Q: A phenylalanine on a loop of the target, a DUF1508 domain-containing protein from Gammaproteobacteria, meets several aromatic rings of a nanobody binder.

The target is: MSRFELNKSDDGKFNFSLKGDNGETLLVNSKPYFSKGSAMSDISSIRNNCEYEDRYERKEANGKYFFNLQAANHAVLGVSEEYPNEQMLEDAIALAKSQGTTGDIQASA

The starting nanobody is: QVQLVESGGGLVQPGGSLRLSCAASGFTDSNYDMGWFRQDPGKEREFVAALYSGGGSDAYADSVKGRFTISRDNAKNTLYLQMNNPKPEDTAVYYCARFELIRGAGSFGFKEYWGQGTQVTVSS

Computed backbone of the complex, before any changes:
Amino acid sequence: MSRFELNKSDDGKFNFSLKGDNGETLLVNSKPYFSKGSAMSDISSIRNNCEYEDRYERKEANGKYFFNLQAANHAVLGVSEEYPNEQMLEDAIALAKSQGTTGDIQASA
Amino acid sequence: QVQLVESGGGLVQPGGSLRLSCAASGFTDSNYDMGWFRQDPGKEREFVAALYSGGGSDAYADSVKGRFTISRDNAKNTLYLQMNNPKPEDTAVYYCARFELIRGAGSFGFKEYWGQGTQVTVSS
């Protein structure tokens, strides 16, 4: 089952990731969050934006492929890892669209 | 080469106001996440405020909400902290920081740049 994982690191930052059904990391935070509420707000925005094609900004650099997920106003909500080819990029986008609406959030204490 | 320089610190009366500046130089792109932090001697550095380049709301520590405002002038490549109604507990060295997302094979994180700090003293 897909889920968001939200963790507080030892340096005090909050980080999130969207985990796909098979445990793959589909999105991570683009921002250094210093409050849990700020991270939770962007997770909520991801759920509301991830199913729409026009929210995905596809990028290529140095032979690597990656994407940013944006809100309608172009605010970056989350970023992908780097993929070695376009097919893997498009597969990851398809998974983010279908699995990023998950209501499951696992927050560490 | 790259540099963040805070200025505008000093002595301020409780209930007064003070504006801190953070001039950024040597960076090829000014549109990155930035923040203000503060530190008392012998204590850990504390978050004060953040301004996010990718949009969304500014963030503030609970202790400064409603009193401090973060802002940026991109033409001057300068980040500001407006400190209204300061209290003695706001006395600290204030640091400006810039955070650049690192995207790499199997690893995510932020490259951090920090200024040298500017002292703010709130007297009675």
């Amino acid at each position: 089952m897909s889920r968001f994982e939200l963790n507080k690191s030892d340096d005090g930052k909050f980080n999130f990731s969207l985990k796909g059904d098979n445990g793959e990391t589909l999105l991570v935070n683009s921002k250094p969050y210093f409050s849990k509420g700020s991270a939770m707000s962007d997770i909520s925005s991801i759920r509301n934006n991830c199913e729409y094609e026009d929210r995905y900004e596809r990028k290529e650099a140095n032979g690597k492929y990656f994407f940013n997920l944006q809100a309608a106003n172009h605010a970056v909500l989350g970023v992908s890892e780097e993929y070695p080819n376009e097919q893997m990029l498009e597969d990851a986008i398809a998974l983010a669209k279908s699995q990023g609406t998950t209501g499951d959030i696992q927050a560490s204490a | 080469q790259v540099q963040l320089v805070e200025s505008g610190g000093g002595l301020v009366q409780p209930g007064g106001s003070l504006r801190l500046s953070c001039a950024a130089s040597g960076f090829t792109d000014s549109n990155y996440d930035m923040g203000w932090f503060r530190q008392d001697p012998g204590k850990e550095r504390e978050f004060v405020a953040a301004l996010y380049s990718g949009g969304g709301s500014d963030a503030y520590a609970d202790s400064v909400k409603g009193r401090f405002t973060i802002s940026r002038d991109n033409a001057k490549n300068t980040l500001y902290l407006q400190m209204n109604n300061p209290k003695p507990e706001d006395t600290a060295v204030y640091y400006c920081a810039r955070f650049e997302l690192i995207r790499g094979a199997g690893s995510f994180g932020f490259k951090e740049y920090w200024g040298q700090g500017t002292q703010v003293t709130v007297s009675s």

Where do they touch?

A: That phenylalanine, F34, lies against the binder's F37, F47 and F99, while the binder's CDR3 also reaches a patch around the target's V79. Numbering is sequential, without an antibody scheme. All structures and binding changes here are computed, not measured.

Q: The binder's F110, in CDR3, packs against the target's K13, S30, K31 and P32. Does F110→W alter its hold?

A: Yes, it is predicted to loosen. Tryptophan keeps the loop contacts but misses K13. The larger ring may fit less well.

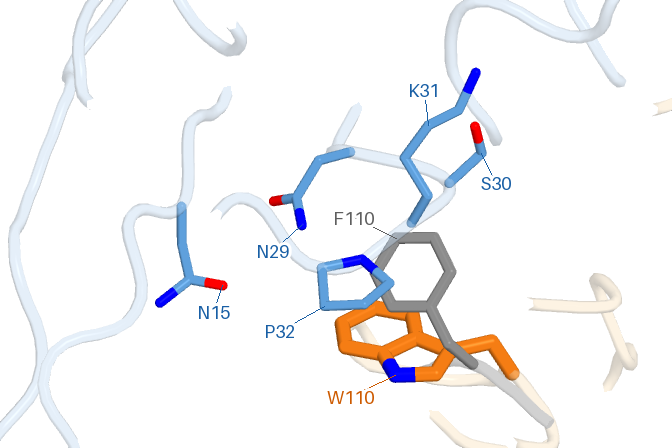
F110→W near the target's S30, K31 and P32, old binder overlaid on the new pose, with the old side chain gray, the new orange and target residues blue. In every panel, a dashed line is a polar contact in that particular model; the text counts only contacts that most of the models share.

Q: CDR3's E112 forms a salt bridge with the target's K13, near the like-charged D11. What happens with E112→D?

A: Predicted binding increases, and this becomes the template, the design that later changes build on. Both the bridge and the nearby like charge remain, so the contacts don't explain the gain.

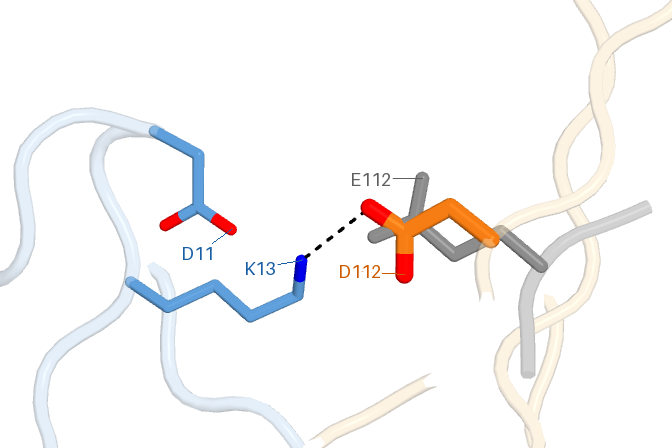
E112→D with the target's D11 and K13.

Q: What would you expect from D112→T, which removes that bridging charge?

A: Much weaker predicted binding. Threonine finds no steady partner, and the binder's F99 and F110 also lose K13. The acid probably holds this lysine where the rings can pack against it.

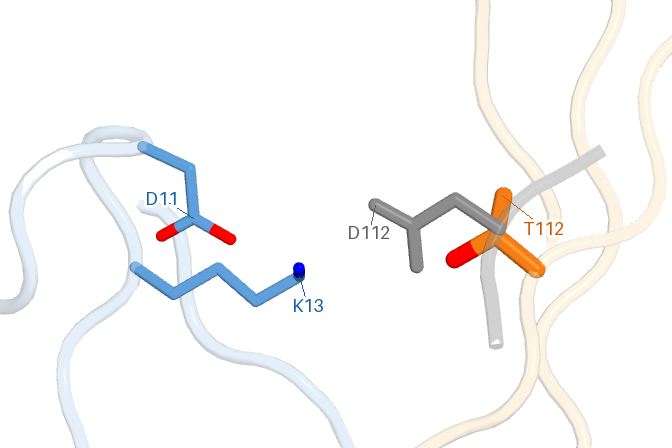
D112→T with the target's D11 and K13.

Q: CDR3's G106 has no steady contact, while F110 meets the target's K13 and S30 to P32. How does G106→L/F110→S alter the interaction?

A: It is predicted to diminish greatly, with no reliable pose. Losing the ring is a plausible cause, but the changes can't be separated.

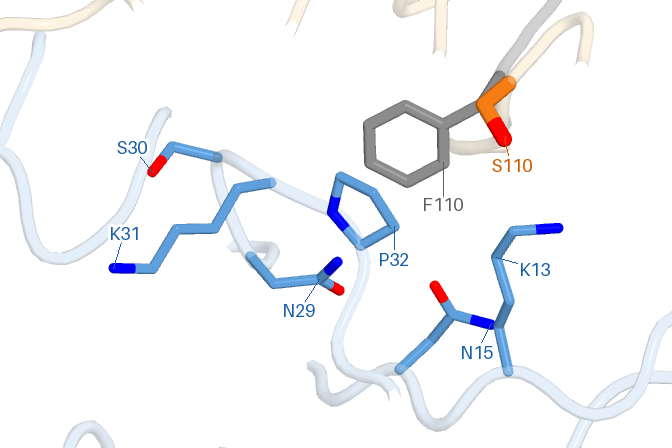
F110→S with the target's K13 and N29 to P32.

Q: In CDR3, R103 packs against the target's F66, V79 and E82 and hydrogen-bonds to the S80 backbone. F108 touches its V28, S80 and E81. Does R103→F/F108→P change the hold?

A: Yes, the modelled hold improves, and both join D112 in the template. F103 meets F66 and E82, P108 meets V28, V79 and E81, and the binder's L101 gains S30. A ring may suit F66 and proline may stiffen the loop, but neither earns the credit alone.

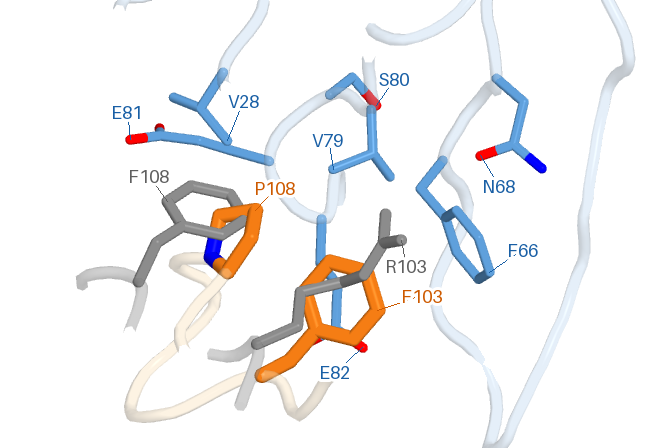
R103→F/F108→P with the target's V28, F66 and V79 to E82.

Q: The binder's G106 now makes a backbone hydrogen bond with the target's E82. What happens with G106→Y?

A: Computed binding decreases. The bond disappears and tyrosine only grazes E81. Glycine may permit a backbone shape that the bond requires.

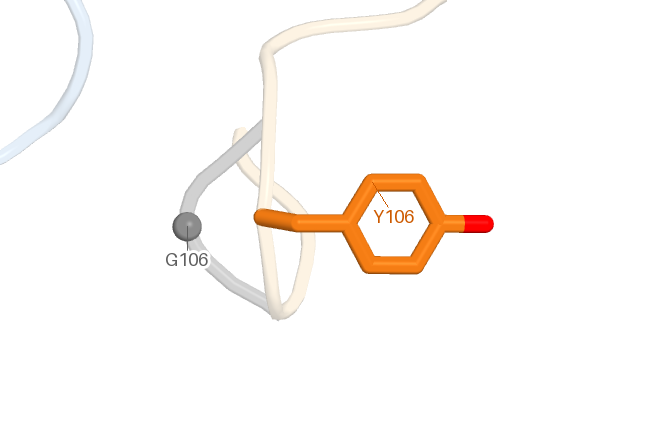
G106→Y, old binder overlaid on the new pose, with no target residue near enough to draw.

Q: CDR2's G55 brushes the target's K31 and A75, and CDR3's F99 packs against its K13, P32 and F34. What should G55→E/F99→L do?

A: Weaken predicted binding greatly. In a different pose, E55 hydrogen-bonds to the target's S45 and L99 keeps only P32. Leucine may be a poor substitute for the flat ring, though either change could be responsible.

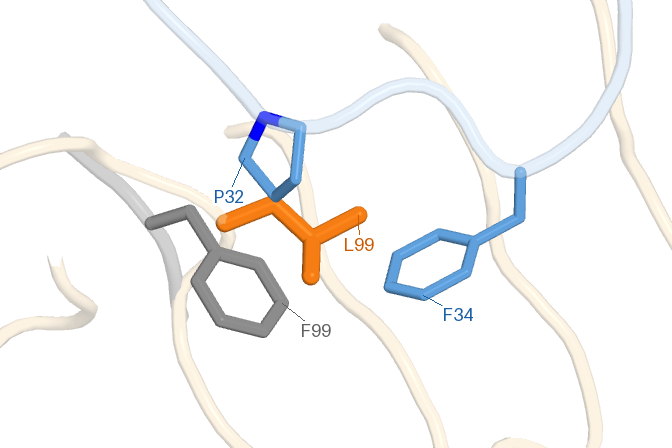
F99→L with the target's P32 and F34, old binder overlaid on the new pose.

Q: CDR2's G54 bonds backbone to backbone with the target's V76, as G106 does with E82. How does G54→F/G106→T alter the interaction?

A: The modelled interaction is much diminished. F54 keeps its bond and packs against V76, but T106 loses E82 and only skims the target's T25 and E81. That echoes tyrosine at 106, although F54 may also cost something.

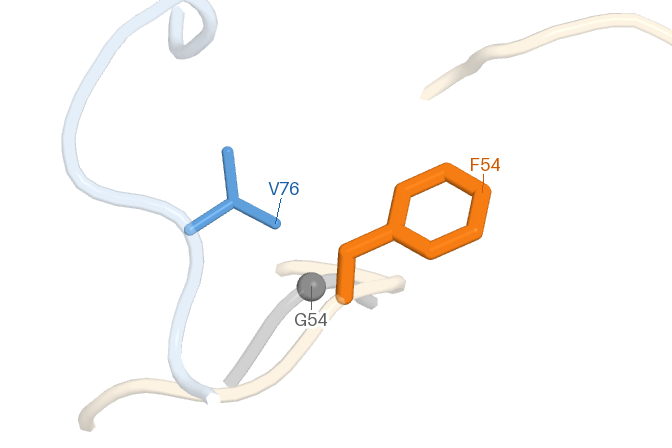
G54→F with the target's V76.

Q: Back to F110, against the target's K13 and S30 to P32. Does the binder hold differently with F110→L?

A: Yes, less well in the prediction. Leucine reaches only P32, although the binder's L101 picks up V79. It seems too small to span this surface.

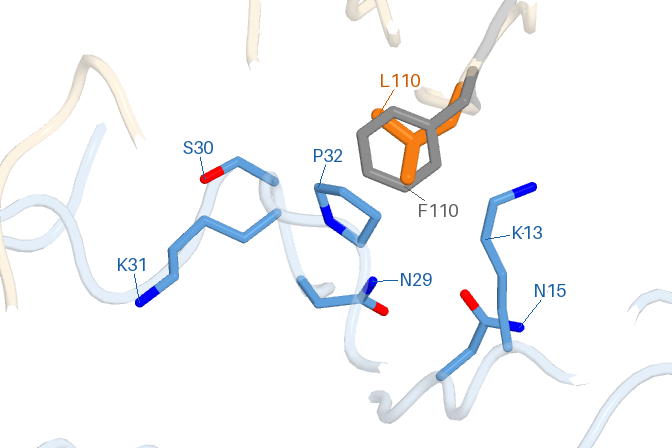
F110→L with the target's K13 and N29 to P32.

Q: G54 has its backbone bond to the target's V76, and D112 its bridge to K13. What happens with G54→S/D112→E?

A: Predicted binding decreases. Serine packs against V76 and bonds to its backbone, and glutamate keeps the bridge. Since aspartate outdid glutamate earlier, that reversal may explain the drop, leaving serine's effect uncertain.

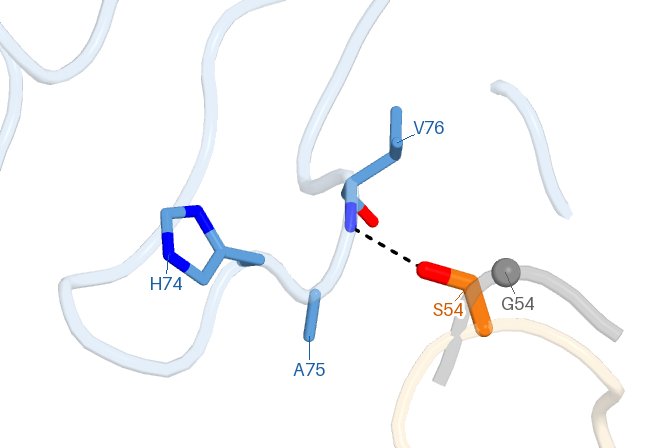
G54→S with the target's H74, A75 and V76.

Q: CDR2's Y52 lies against the target's K31 and P32 and hydrogen-bonds to the P32 backbone. What do you expect of Y52→K?

A: Far weaker computed binding. The pose shifts, and lysine forms a salt bridge with the target's E57 and touches V76. New contacts appear elsewhere, but the binder's D33 loses P32, F47 loses F34 and G54 loses its V76 bond. Tyrosine probably helps seat the binder on the loop.

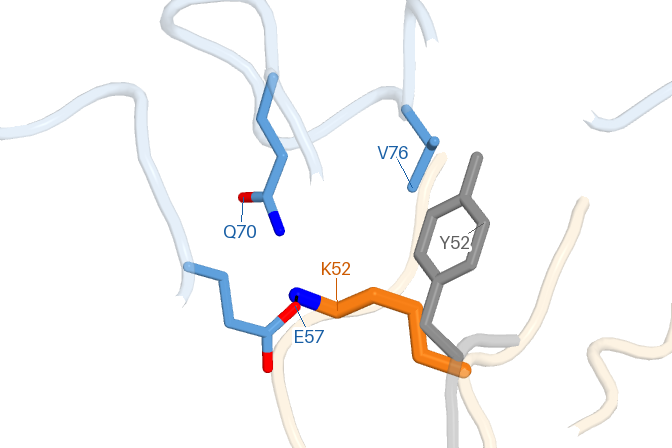
Y52→K with the target's E57, Q70 and V76, old binder overlaid on the new pose.

Q: F99 touches the target's K13, P32 and F34. How does F99→G alter the interaction?

A: It is predicted to fall sharply, and no dependable pose emerges. Removing the ring presumably leaves a gap between those residues.

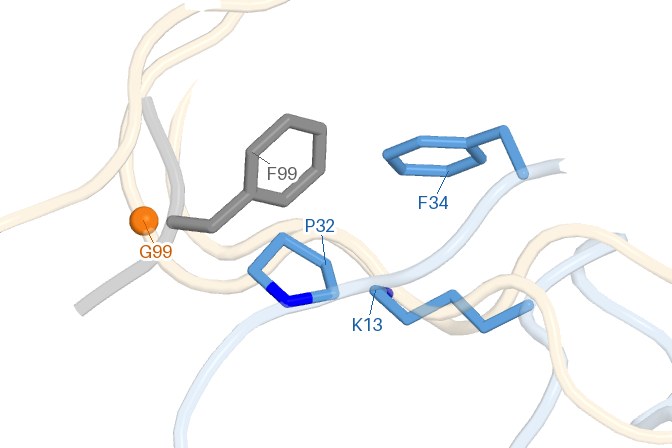
F99→G with the target's K13, P32 and F34, the variant overlaid on the earlier pose.

Q: F110 still meets the target's K13 and S30 to P32. Does F110→W affect the hold of the current template?

A: Yes, the modelled hold is far poorer. Tryptophan keeps all those contacts this time, while the binder's L101 loses S30. Crowding is possible, but the contacts hardly explain so large a drop.

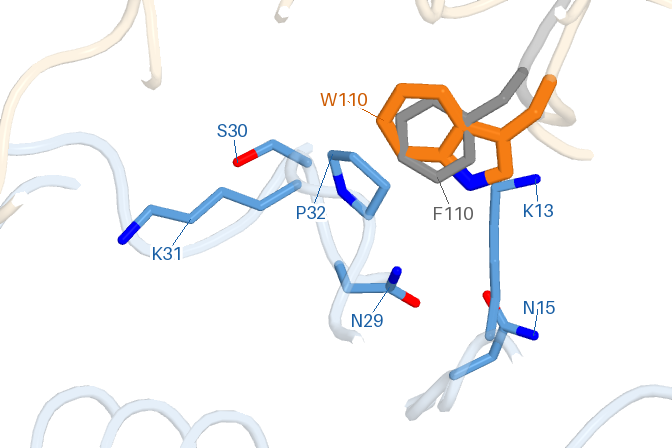
F110→W with the target's K13 and N29 to P32.

Q: And what happens if F110→V puts a short, branched side chain against those same residues?

A: Predicted binding decreases steeply, without a trustworthy pose. Valine is hydrophobic but probably lacks the reach and flat face this spot needs.

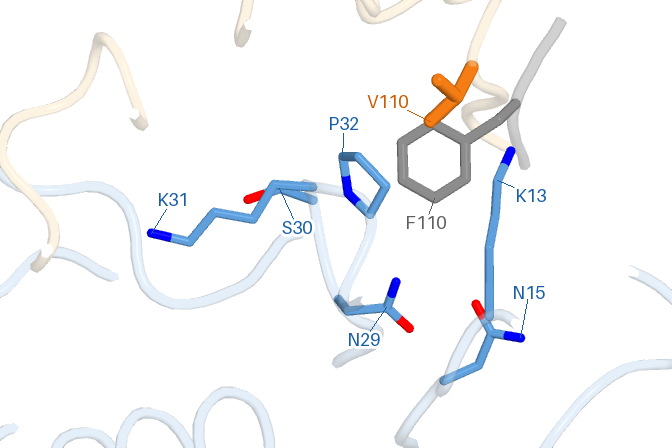
F110→V with the target's K13 and N29 to P32.

Q: The binder's F103 rests against the target's F66 and E82. What should F103→Y do?

A: Little or nothing to predicted binding, so the template keeps phenylalanine. Tyrosine retains those contacts and adds E81 and a hydrogen bond to the S80 backbone. That bond may only repay the cost of shedding water.

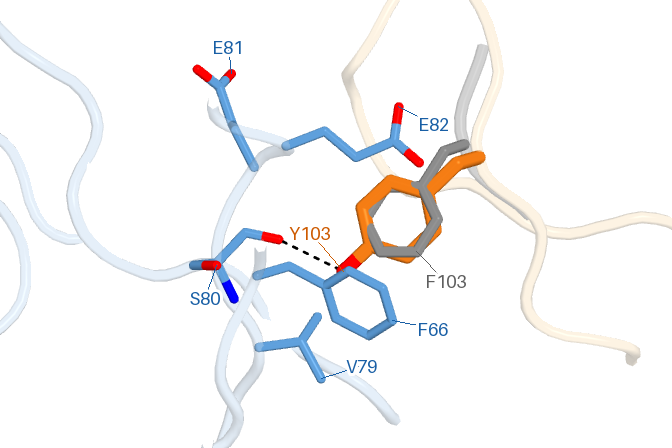
F103→Y with the target's F66 and V79 to E82.

Q: G55 lightly touches the target's K31 and A75, and F99 packs against K13, P32 and F34. How does G55→D/F99→Q alter the interaction?

A: The computed interaction is greatly diminished, and the pose is uncertain. This fits the other losses of the F99 ring, but aspartate's share is unknown.

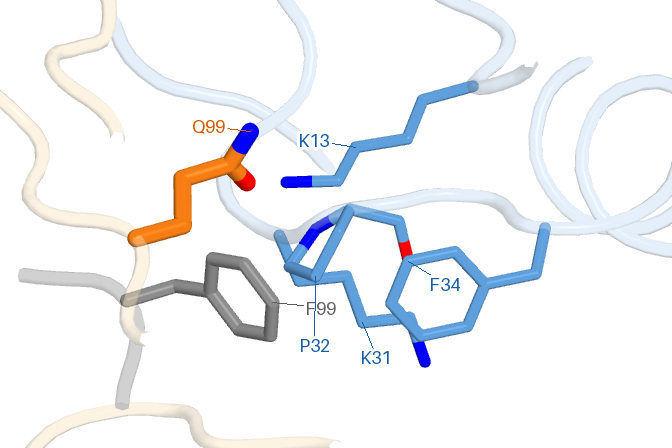
F99→Q with the target's K13, K31, P32 and F34.

Q: Which candidate is best overall?

A: The one carrying R103→F/F108→P/E112→D, predicted to bind far better than the start, with a confidently modelled interface.

Its sequence is: QVQLVESGGGLVQPGGSLRLSCAASGFTDSNYDMGWFRQDPGKEREFVAALYSGGGSDAYADSVKGRFTISRDNAKNTLYLQMNNPKPEDTAVYYCARFELIFGAGSPGFKDYWGQGTQVTVSS

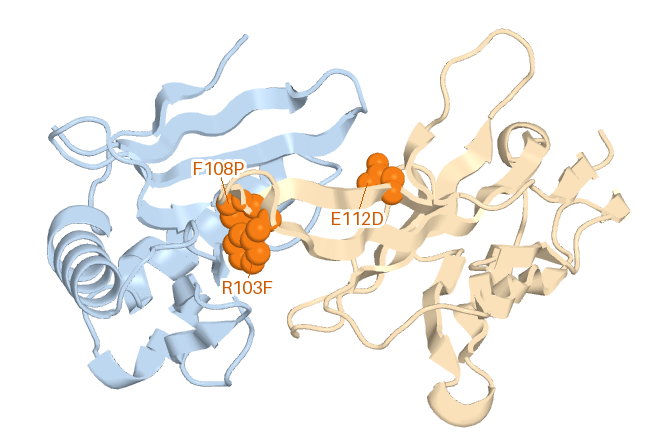
The final complex, target pale blue and binder pale orange, with side chains that differ from the start as orange spheres.

Q: What does this target want from a binder?

A: The predictions favor aromatic rings around the target's K13 and its S30 to F34 loop: tyrosine at binder position 52 and phenylalanine at 99 and 110. The framework's F37 and F47 also cover F34, though neither is varied. Position 112 wants an acid for K13, preferably aspartate. At the patch around the target's F66 and V79, they favor F103 together with P108, with tyrosine about equal at 103, and glycine at 106 for its backbone bond to E82.

They argue against removing the rings at 52 or 99, going larger or smaller at 110, neutralizing 112 or adding bulk at 106. Glycine is the cautious choice at 54 and 55, which change only alongside other positions.